Engineer: How does a binder grip a mostly helical site where greasy leucine, isoleucine and methionine side chains lie beside charged ones? The target is an SRPBCC family protein from a Candidatus Bathyarchaeota archaeon.

Target sequence: MPTAESKITVKAKVEEIYGFLRDLRNIGRCLGVVEEINLVDGEAIWILKTQQARITRTREVRAKYITLEENKRIIWEAKGGNLYIHGEFIFKTNSEIEVNVKLTFEVLGPLGAILRPMISITIGSRLESLIQYLKENVEASHTLIHKPV

Starting 73-residue minibinder: MKMTKKQRKRRRAELQMIVLDRVLQYEGVTPDMLRRVLKAVELAFDAAGGMTEEEALREGERRLRILKAEAAQ

A model of the two together, with the target as the first chain:
């Protein structure tokens, strides 16, 4: 069960962070493994990039929210084929907004045992990319509101 | 170029996933062959202190050809 967790400070209002993550399309874009996203009945279909699809034997996953506590917590998951993805965002209001981010990528099936060690080594980098994407979108939005480009 | 231990470990895993993707496009590749190909790439990477993507793909394909020839005997 490859898992990474990080606690970060985000220079934006908690409502802006929560609101951004309240769109499964934005979460899918943050992960870096998704090529195309389609919304279906309050859920999302994430079409995986070709490399990820081939190595996991999974073309698409269905993403949904598991827990939504406004401005406090988001738990979500995406499932399909051999792939299970799970994530959590917990927000804490201090002088700045602290976000605890947790990400799990589990691969089942015949390649799971081969992939798991490599995923365990690289999942931290994927979490770092997710965090960077999140900050760029919510902190840049804040900046763009106040200054011309 | 010398990478840190952490950077080297991460880069190695990334290259192994790239090689895995390429090797899975061939026919007749078993899980045992995949493990052995990925191990060969690991050993070559560690011996050289790093590899380019092209070097890793070449090493993985070379090892696969050997393993397929052995399986055909």
């Amino acid at each position: 069960m490859p898992t990474a967790e990080s606690k970060i400070t985000v220079k934006a209002k908690v409502e802006e962070i929560y609101g951004f993550l309240r769109d499964l399309r934005n979460i899918g874009r943050c992960l870096g493994v998704v090529e195309e996203i389609n919304l279906v009945d309050g859920e999302a279909i994430w079409i995986l990039k070709t490399q990820q699809a081939r190595i996991t034997r999974t073309r698409e996953v269905r993403a949904k929210y598991i827990t939504l506590e406004e401005n406090k917590r988001i738990i979500w998951e995406a499932k399909g084929g051999n792939l299970y993805i799970h994530g959590e965002f917990i927000f804490k209001t201090n002088s700045e907004i602290e976000v605890n981010v947790k990400l799990t990528f589990e691969v089942l099936g015949p390649l799971g045992a081969i992939l798991r060690p490599m995923i365990s080594i690289t999942i931290g980098s994927r979490l770092e990319s997710l965090i960077q994407y999140l900050k760029e979108n919510v902190e840049a939005s804040h900046t763009l509101i106040h200054k011309p480009v | 170029m010398k990478m840190t231990k952490k950077q080297r470990k991460r880069r190695r895993a990334e290259l192994q996933m790239i090689v895995l993707d390429r090797v899975l496009q061939y026919e007749g590749v078993t899980p045992d062959m995949l493990r052995r190909v990925l191990k060969a790439v690991e050993l070559a990477f560690d011996a050289a202190g790093g590899m380019t993507e092209e070097e890793a793909l070449r090493e993985g394909e070379r090892r696969l050809r050997i393993l397929k020839a052995e399986a055909a005997q």

Analyst: It must cover the nonpolar surface while accommodating the charges. Every structure and outcome here is computed, not measured.

Engineer: Would L20Y/L34V make predicted binding worse or better?

Analyst: Neither, so the start remains the running best. On binder helix 1, Y20 keeps leucine's contacts with target I55 and L115 and adds L111. On helix 2, V34 still meets target I114. Contacts elsewhere come and go, with no net benefit.

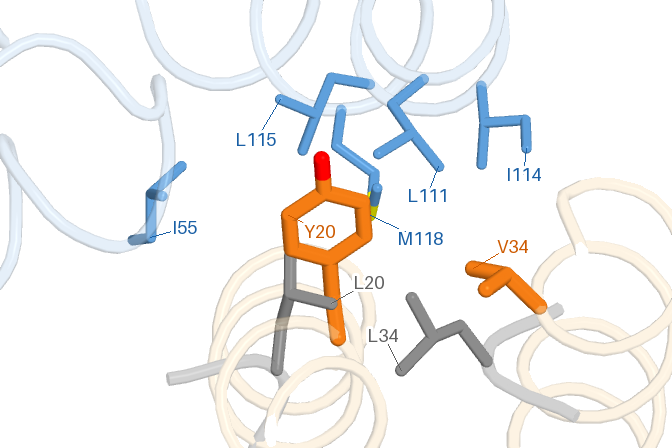
L20Y/L34V near target I55, L111, I114 and L115, with old side chains gray, new ones orange and target residues blue. Only one of the repeated predictions is pictured each time, with dashes for its possible hydrogen bonds; the discussion ignores those that don't recur across predictions.

Engineer: With D21E, does predicted binding drop?

Analyst: Yes, it drops. On helix 1, D21 touches target Q51 and forms a salt bridge with target R54. Glutamate keeps both and also reaches target I55, so the contacts don't explain the loss. The longer, more flexible acid may fit less well.

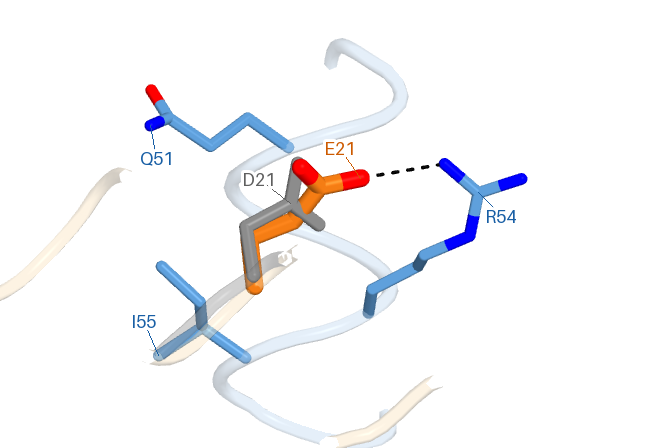
D21E with target Q51, R54 and I55.

Engineer: What should Q16L do to target engagement?

Analyst: Probably little. Either side chain at this helix 1 position rests against target M118, and the greasier one finds no new partner.

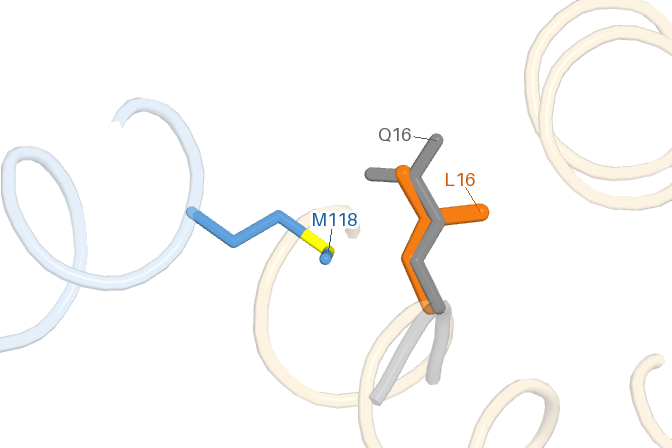
Q16L beside target M118.

Engineer: What consequence does L24I/Q25E/R35F have for binding?

Analyst: Predicted binding becomes far weaker, with no reliable placement. In the running best, L24 and Q25 on helix 1 both touch target R54, L24 also meets target I55 and L111, and R35 on helix 2 lies against target I114. No single swap can be blamed.

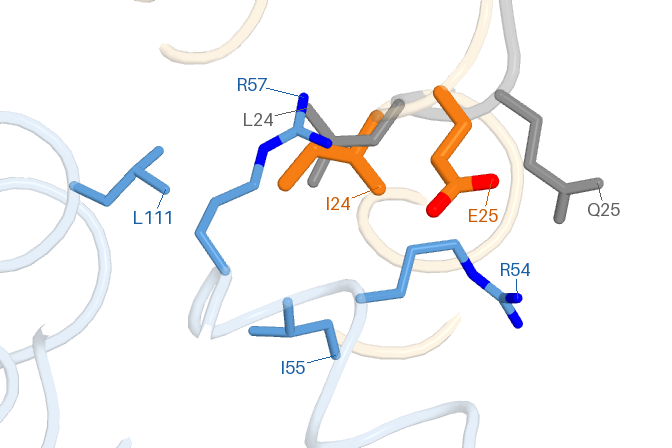
L24I/Q25E near target R54, I55, R57 and L111.

Engineer: What happens to affinity with M17I/Q25V/L38Y?

Analyst: Predicted affinity falls sharply, and the pose becomes uncertain. M17 on helix 1 and L38 on helix 2 normally share target M118, while Q25 meets target R54. Isoleucine and valine branch near the backbone and suit helices less well, which could contribute.

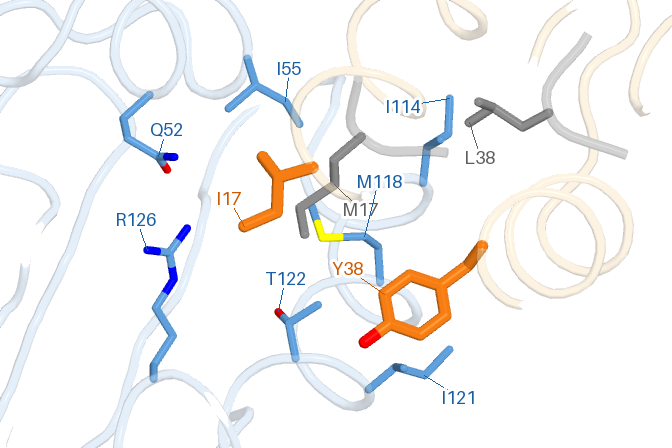
M17I/L38Y with target residues including I55, I114, M118 and T122.

Engineer: Would P31G be expected to hurt or help?

Analyst: Neither. Proline on helix 2 only grazes target I114, as does glycine, so the ring seems to contribute little.

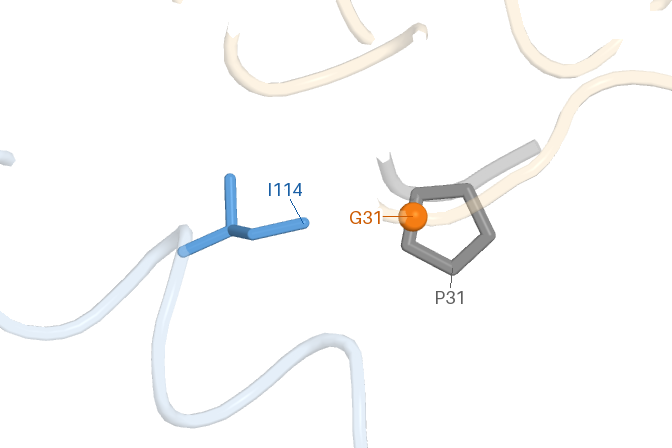
P31G beside target I114.

Engineer: Judge L24E/Q25D: does binding drop?

Analyst: Yes, steeply in the prediction, leaving no trustworthy pose. Two acids near target R54 sound attractive, but L24 also covers target I55 and L111. Putting charge against those nonpolar side chains may be costly, though this trial doesn't separate the swaps.

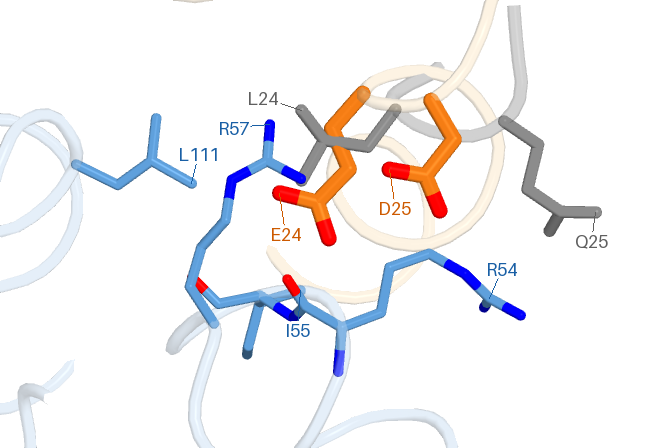
L24E/Q25D laid onto the earlier design's pose, near target R54, I55, R57 and L111.

Engineer: Predict the consequence of L38K.

Analyst: Probably weaker engagement. Lysine keeps leucine's contact with target M118 and adds a hydrogen bond to the backbone of target I114. However, binder L20 loses target I55 and L115, and binder R10 fits less closely against target S125. The new bond apparently can't repay the disturbed packing.

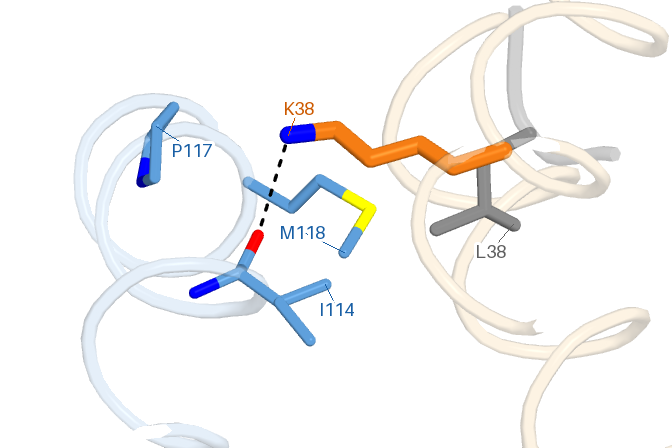
L38K with target I114, P117 and M118.

Engineer: What does D21Q do to binding?

Analyst: Predicted binding becomes much weaker, with no dependable pose. A neutral amide cannot form aspartate's salt bridge with target R54. Since glutamate also falls short, both charge and short reach seem to matter.

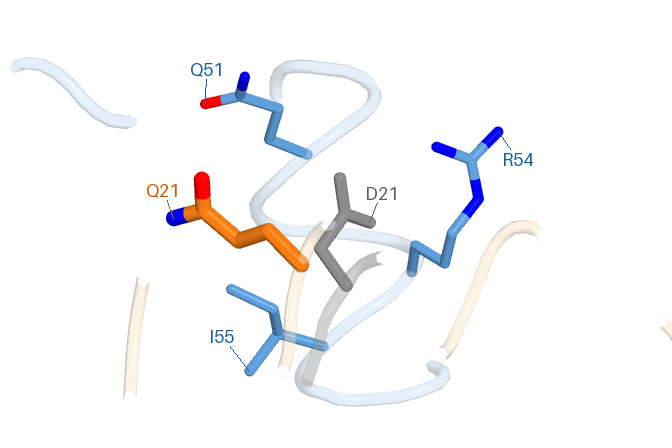
D21Q near target Q51, R54 and I55.

Engineer: What happens to affinity when P31V goes in?

Analyst: Predicted affinity rises, making this the running best. Valine brushes target P110 as well as the I114 that proline skims, while binder L38 eases away from target M118. A little more nonpolar reach may help, but such faint contacts are a thin explanation.

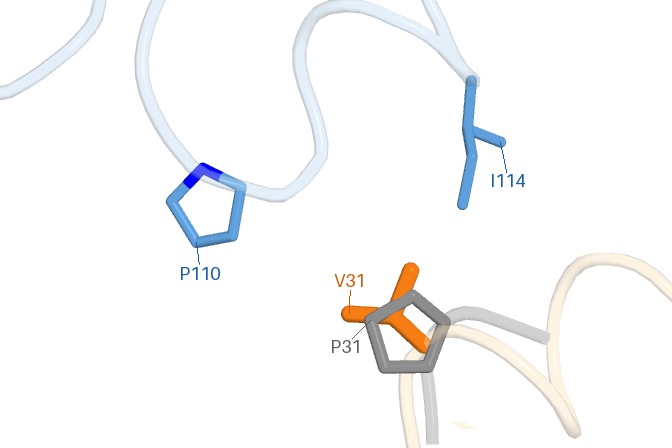
P31V with target P110 and I114.

Engineer: Would adding M17F make binding worse or better?

Analyst: Better, by prediction, and it carries forward. Methionine touches target M118 and I119; phenylalanine keeps both and adds I55, L115 and T122. The broad ring plausibly fills this largely nonpolar patch better, even though binder A13, Q16 and L20 each give up a contact.

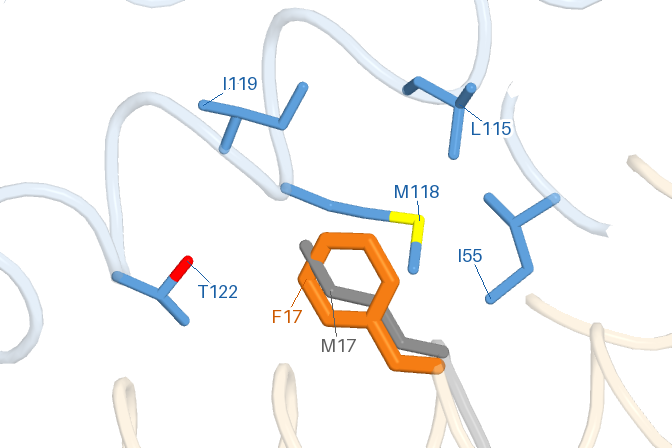
M17F among target I55, L115, M118, I119 and T122.

Engineer: With Q25W/L38T, does binding drop?

Analyst: Yes, predicted binding drops heavily, and no placement is convincing. Q25 lies against target R54, while L38 now only skims target I114 and M118. Tryptophan's bulk or threonine's poorer fit in a helix could be responsible.

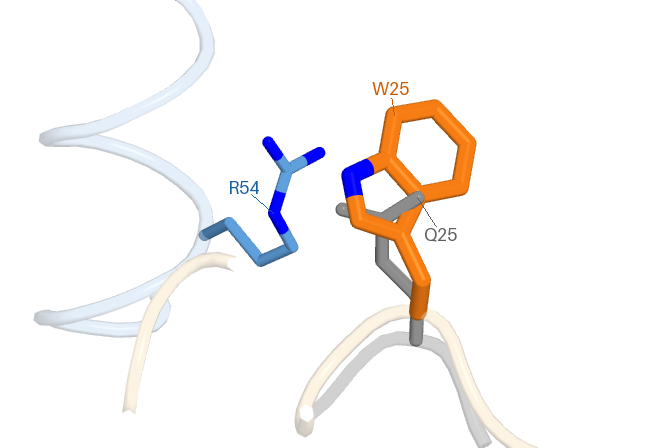
Q25W beside target R54.

Engineer: What do you predict for A13L?

Analyst: Probably much weaker engagement. On helix 1, leucine keeps alanine's contact with target I121 and adds P117. But binder K9 loses target I121, and binder R10 loses its salt bridge with target E128, despite a new hydrogen bond to the target's backbone. Leucine seems large enough to displace this end of the helix.

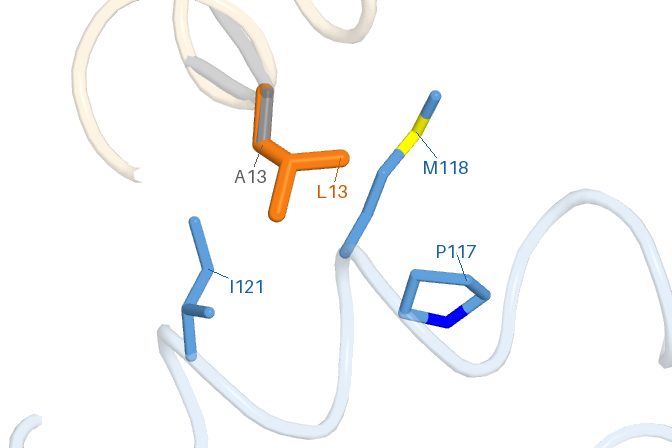
A13L near target P117, M118 and I121, with the old binder laid onto the new pose.

Engineer: What consequence does Q16W/F17I/D21Y have?

Analyst: Predicted binding becomes far weaker, and the pose is unresolved. Q16 only brushes target M118, but the other swaps remove the ring lying over that residue and the acid paired with target R54. Either loss could matter.

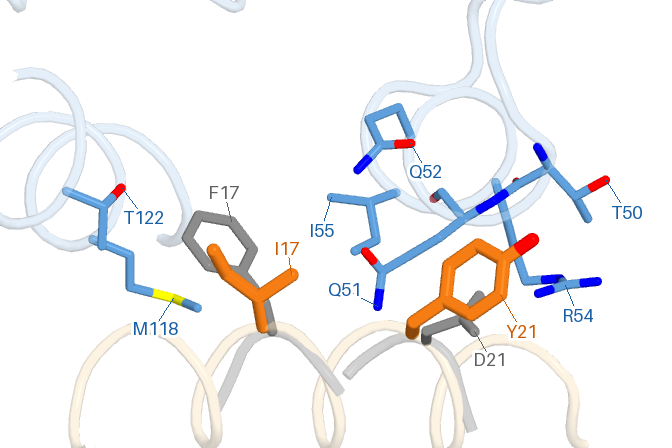
F17I/D21Y laid onto the earlier design's pose, near target Q51, R54, I55, M118 and T122.

Engineer: What happens to affinity with A13V/L38M?

Analyst: Predicted affinity rises, and both swaps join the running best. V13 extends alanine's contact with target I121 to M118 and T122. M38 skims only target I114, where leucine also brushes M118, and binder V31 settles against target P110. Compact valine may fill space without leucine's disruption, though neither swap is isolated.

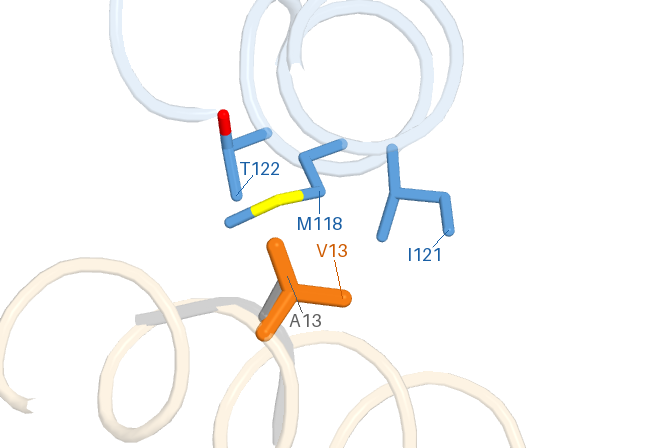
A13V with target M118, I121 and T122.

Engineer: Would Q16M make predicted binding worse or better?

Analyst: Worse. Methionine presses against target M118, which glutamine only grazes, and binder L20 regains target L115. These added contacts don't account for the decline.

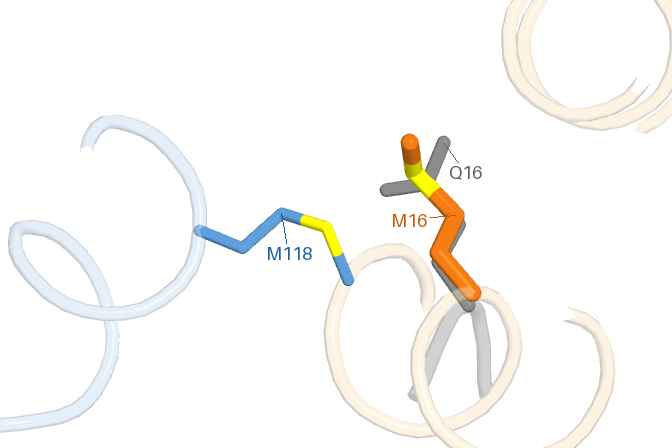
Q16M beside target M118.

Engineer: Judge R10K/F17Y/R35Y: does binding drop?

Analyst: Yes, the prediction is far worse, with no credible pose. R10 on helix 1 normally hydrogen bonds to target S125 and pairs with target E128, F17 occupies the nonpolar patch, and R35 skims target I114. Lysine's shorter reach or a buried hydroxyl at 17 might hurt, but the causes are entangled.

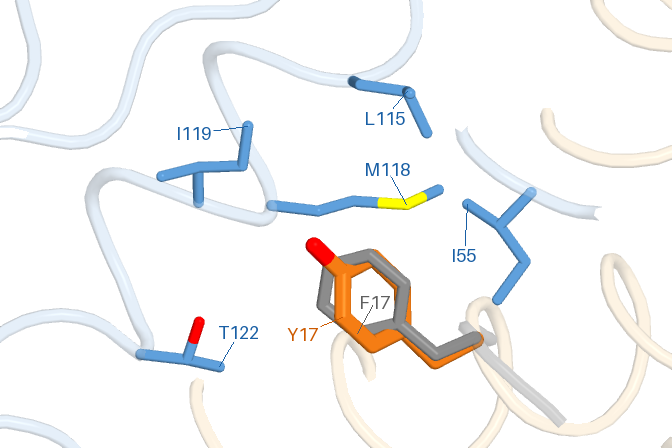
F17Y among target I55, L115, M118, I119 and T122.

Engineer: Predict the consequence of K9E/V31L/M38L.

Analyst: Probably stronger engagement, so all three are kept. On helix 1, E9 touches target I121 as lysine does. L31 keeps valine's contact with target P110, and the restored L38 brushes target M118 as well as I114. The contacts change too little to explain the gain.

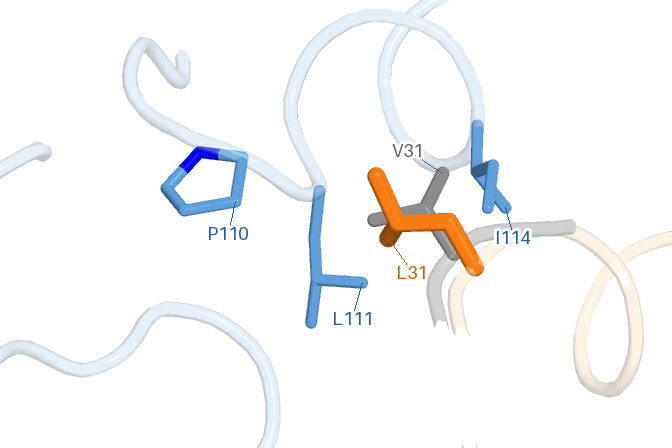
V31L with target P110, L111 and I114.

Engineer: Which design is best overall?

Analyst: That one, carrying K9E/A13V/M17F/P31L relative to the start. Its predicted binding is far better, and its modelled interface is confident.

Final sequence: MKMTKKQRERRRVELQFIVLDRVLQYEGVTLDMLRRVLKAVELAFDAAGGMTEEEALREGERRLRILKAEAAQ

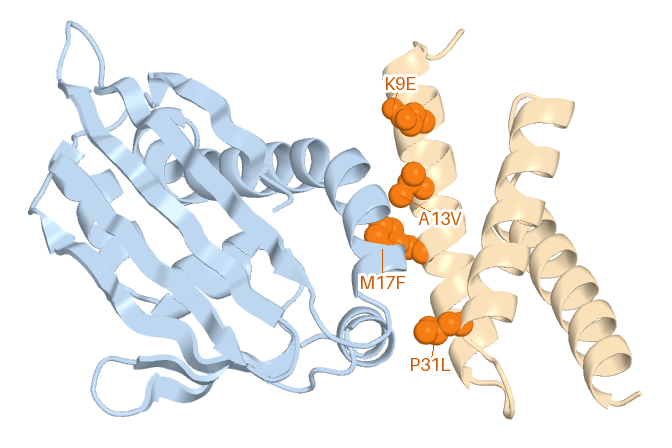
The final complex, with the target pale blue, the binder pale orange and side chains differing from the start as orange spheres.

Engineer: What does this target want from a binder?

Analyst: The predictions favor a nonpolar middle between two salt bridges, mostly supplied by helix 1. Binder F17 spreads an aromatic ring over target L115, M118, I119 and T122, compact V13 meets target I121, and L20 and L24 cover target I55. On one side, the short acid D21 pairs with target R54; on the other, R10 reaches target S125 and E128. Helix 2 adds nonpolar contact through L31 at target P110 and L34 at target I114.

They disfavor lengthening or neutralizing D21, leucine at 13, methionine at 16 and lysine at 38. Keeping R10, L24, Q25 and R35 is prudent, though their replacements fare badly only in combinations. Extra contacts alone are a poor guide, especially when they come at the cost of a salt bridge.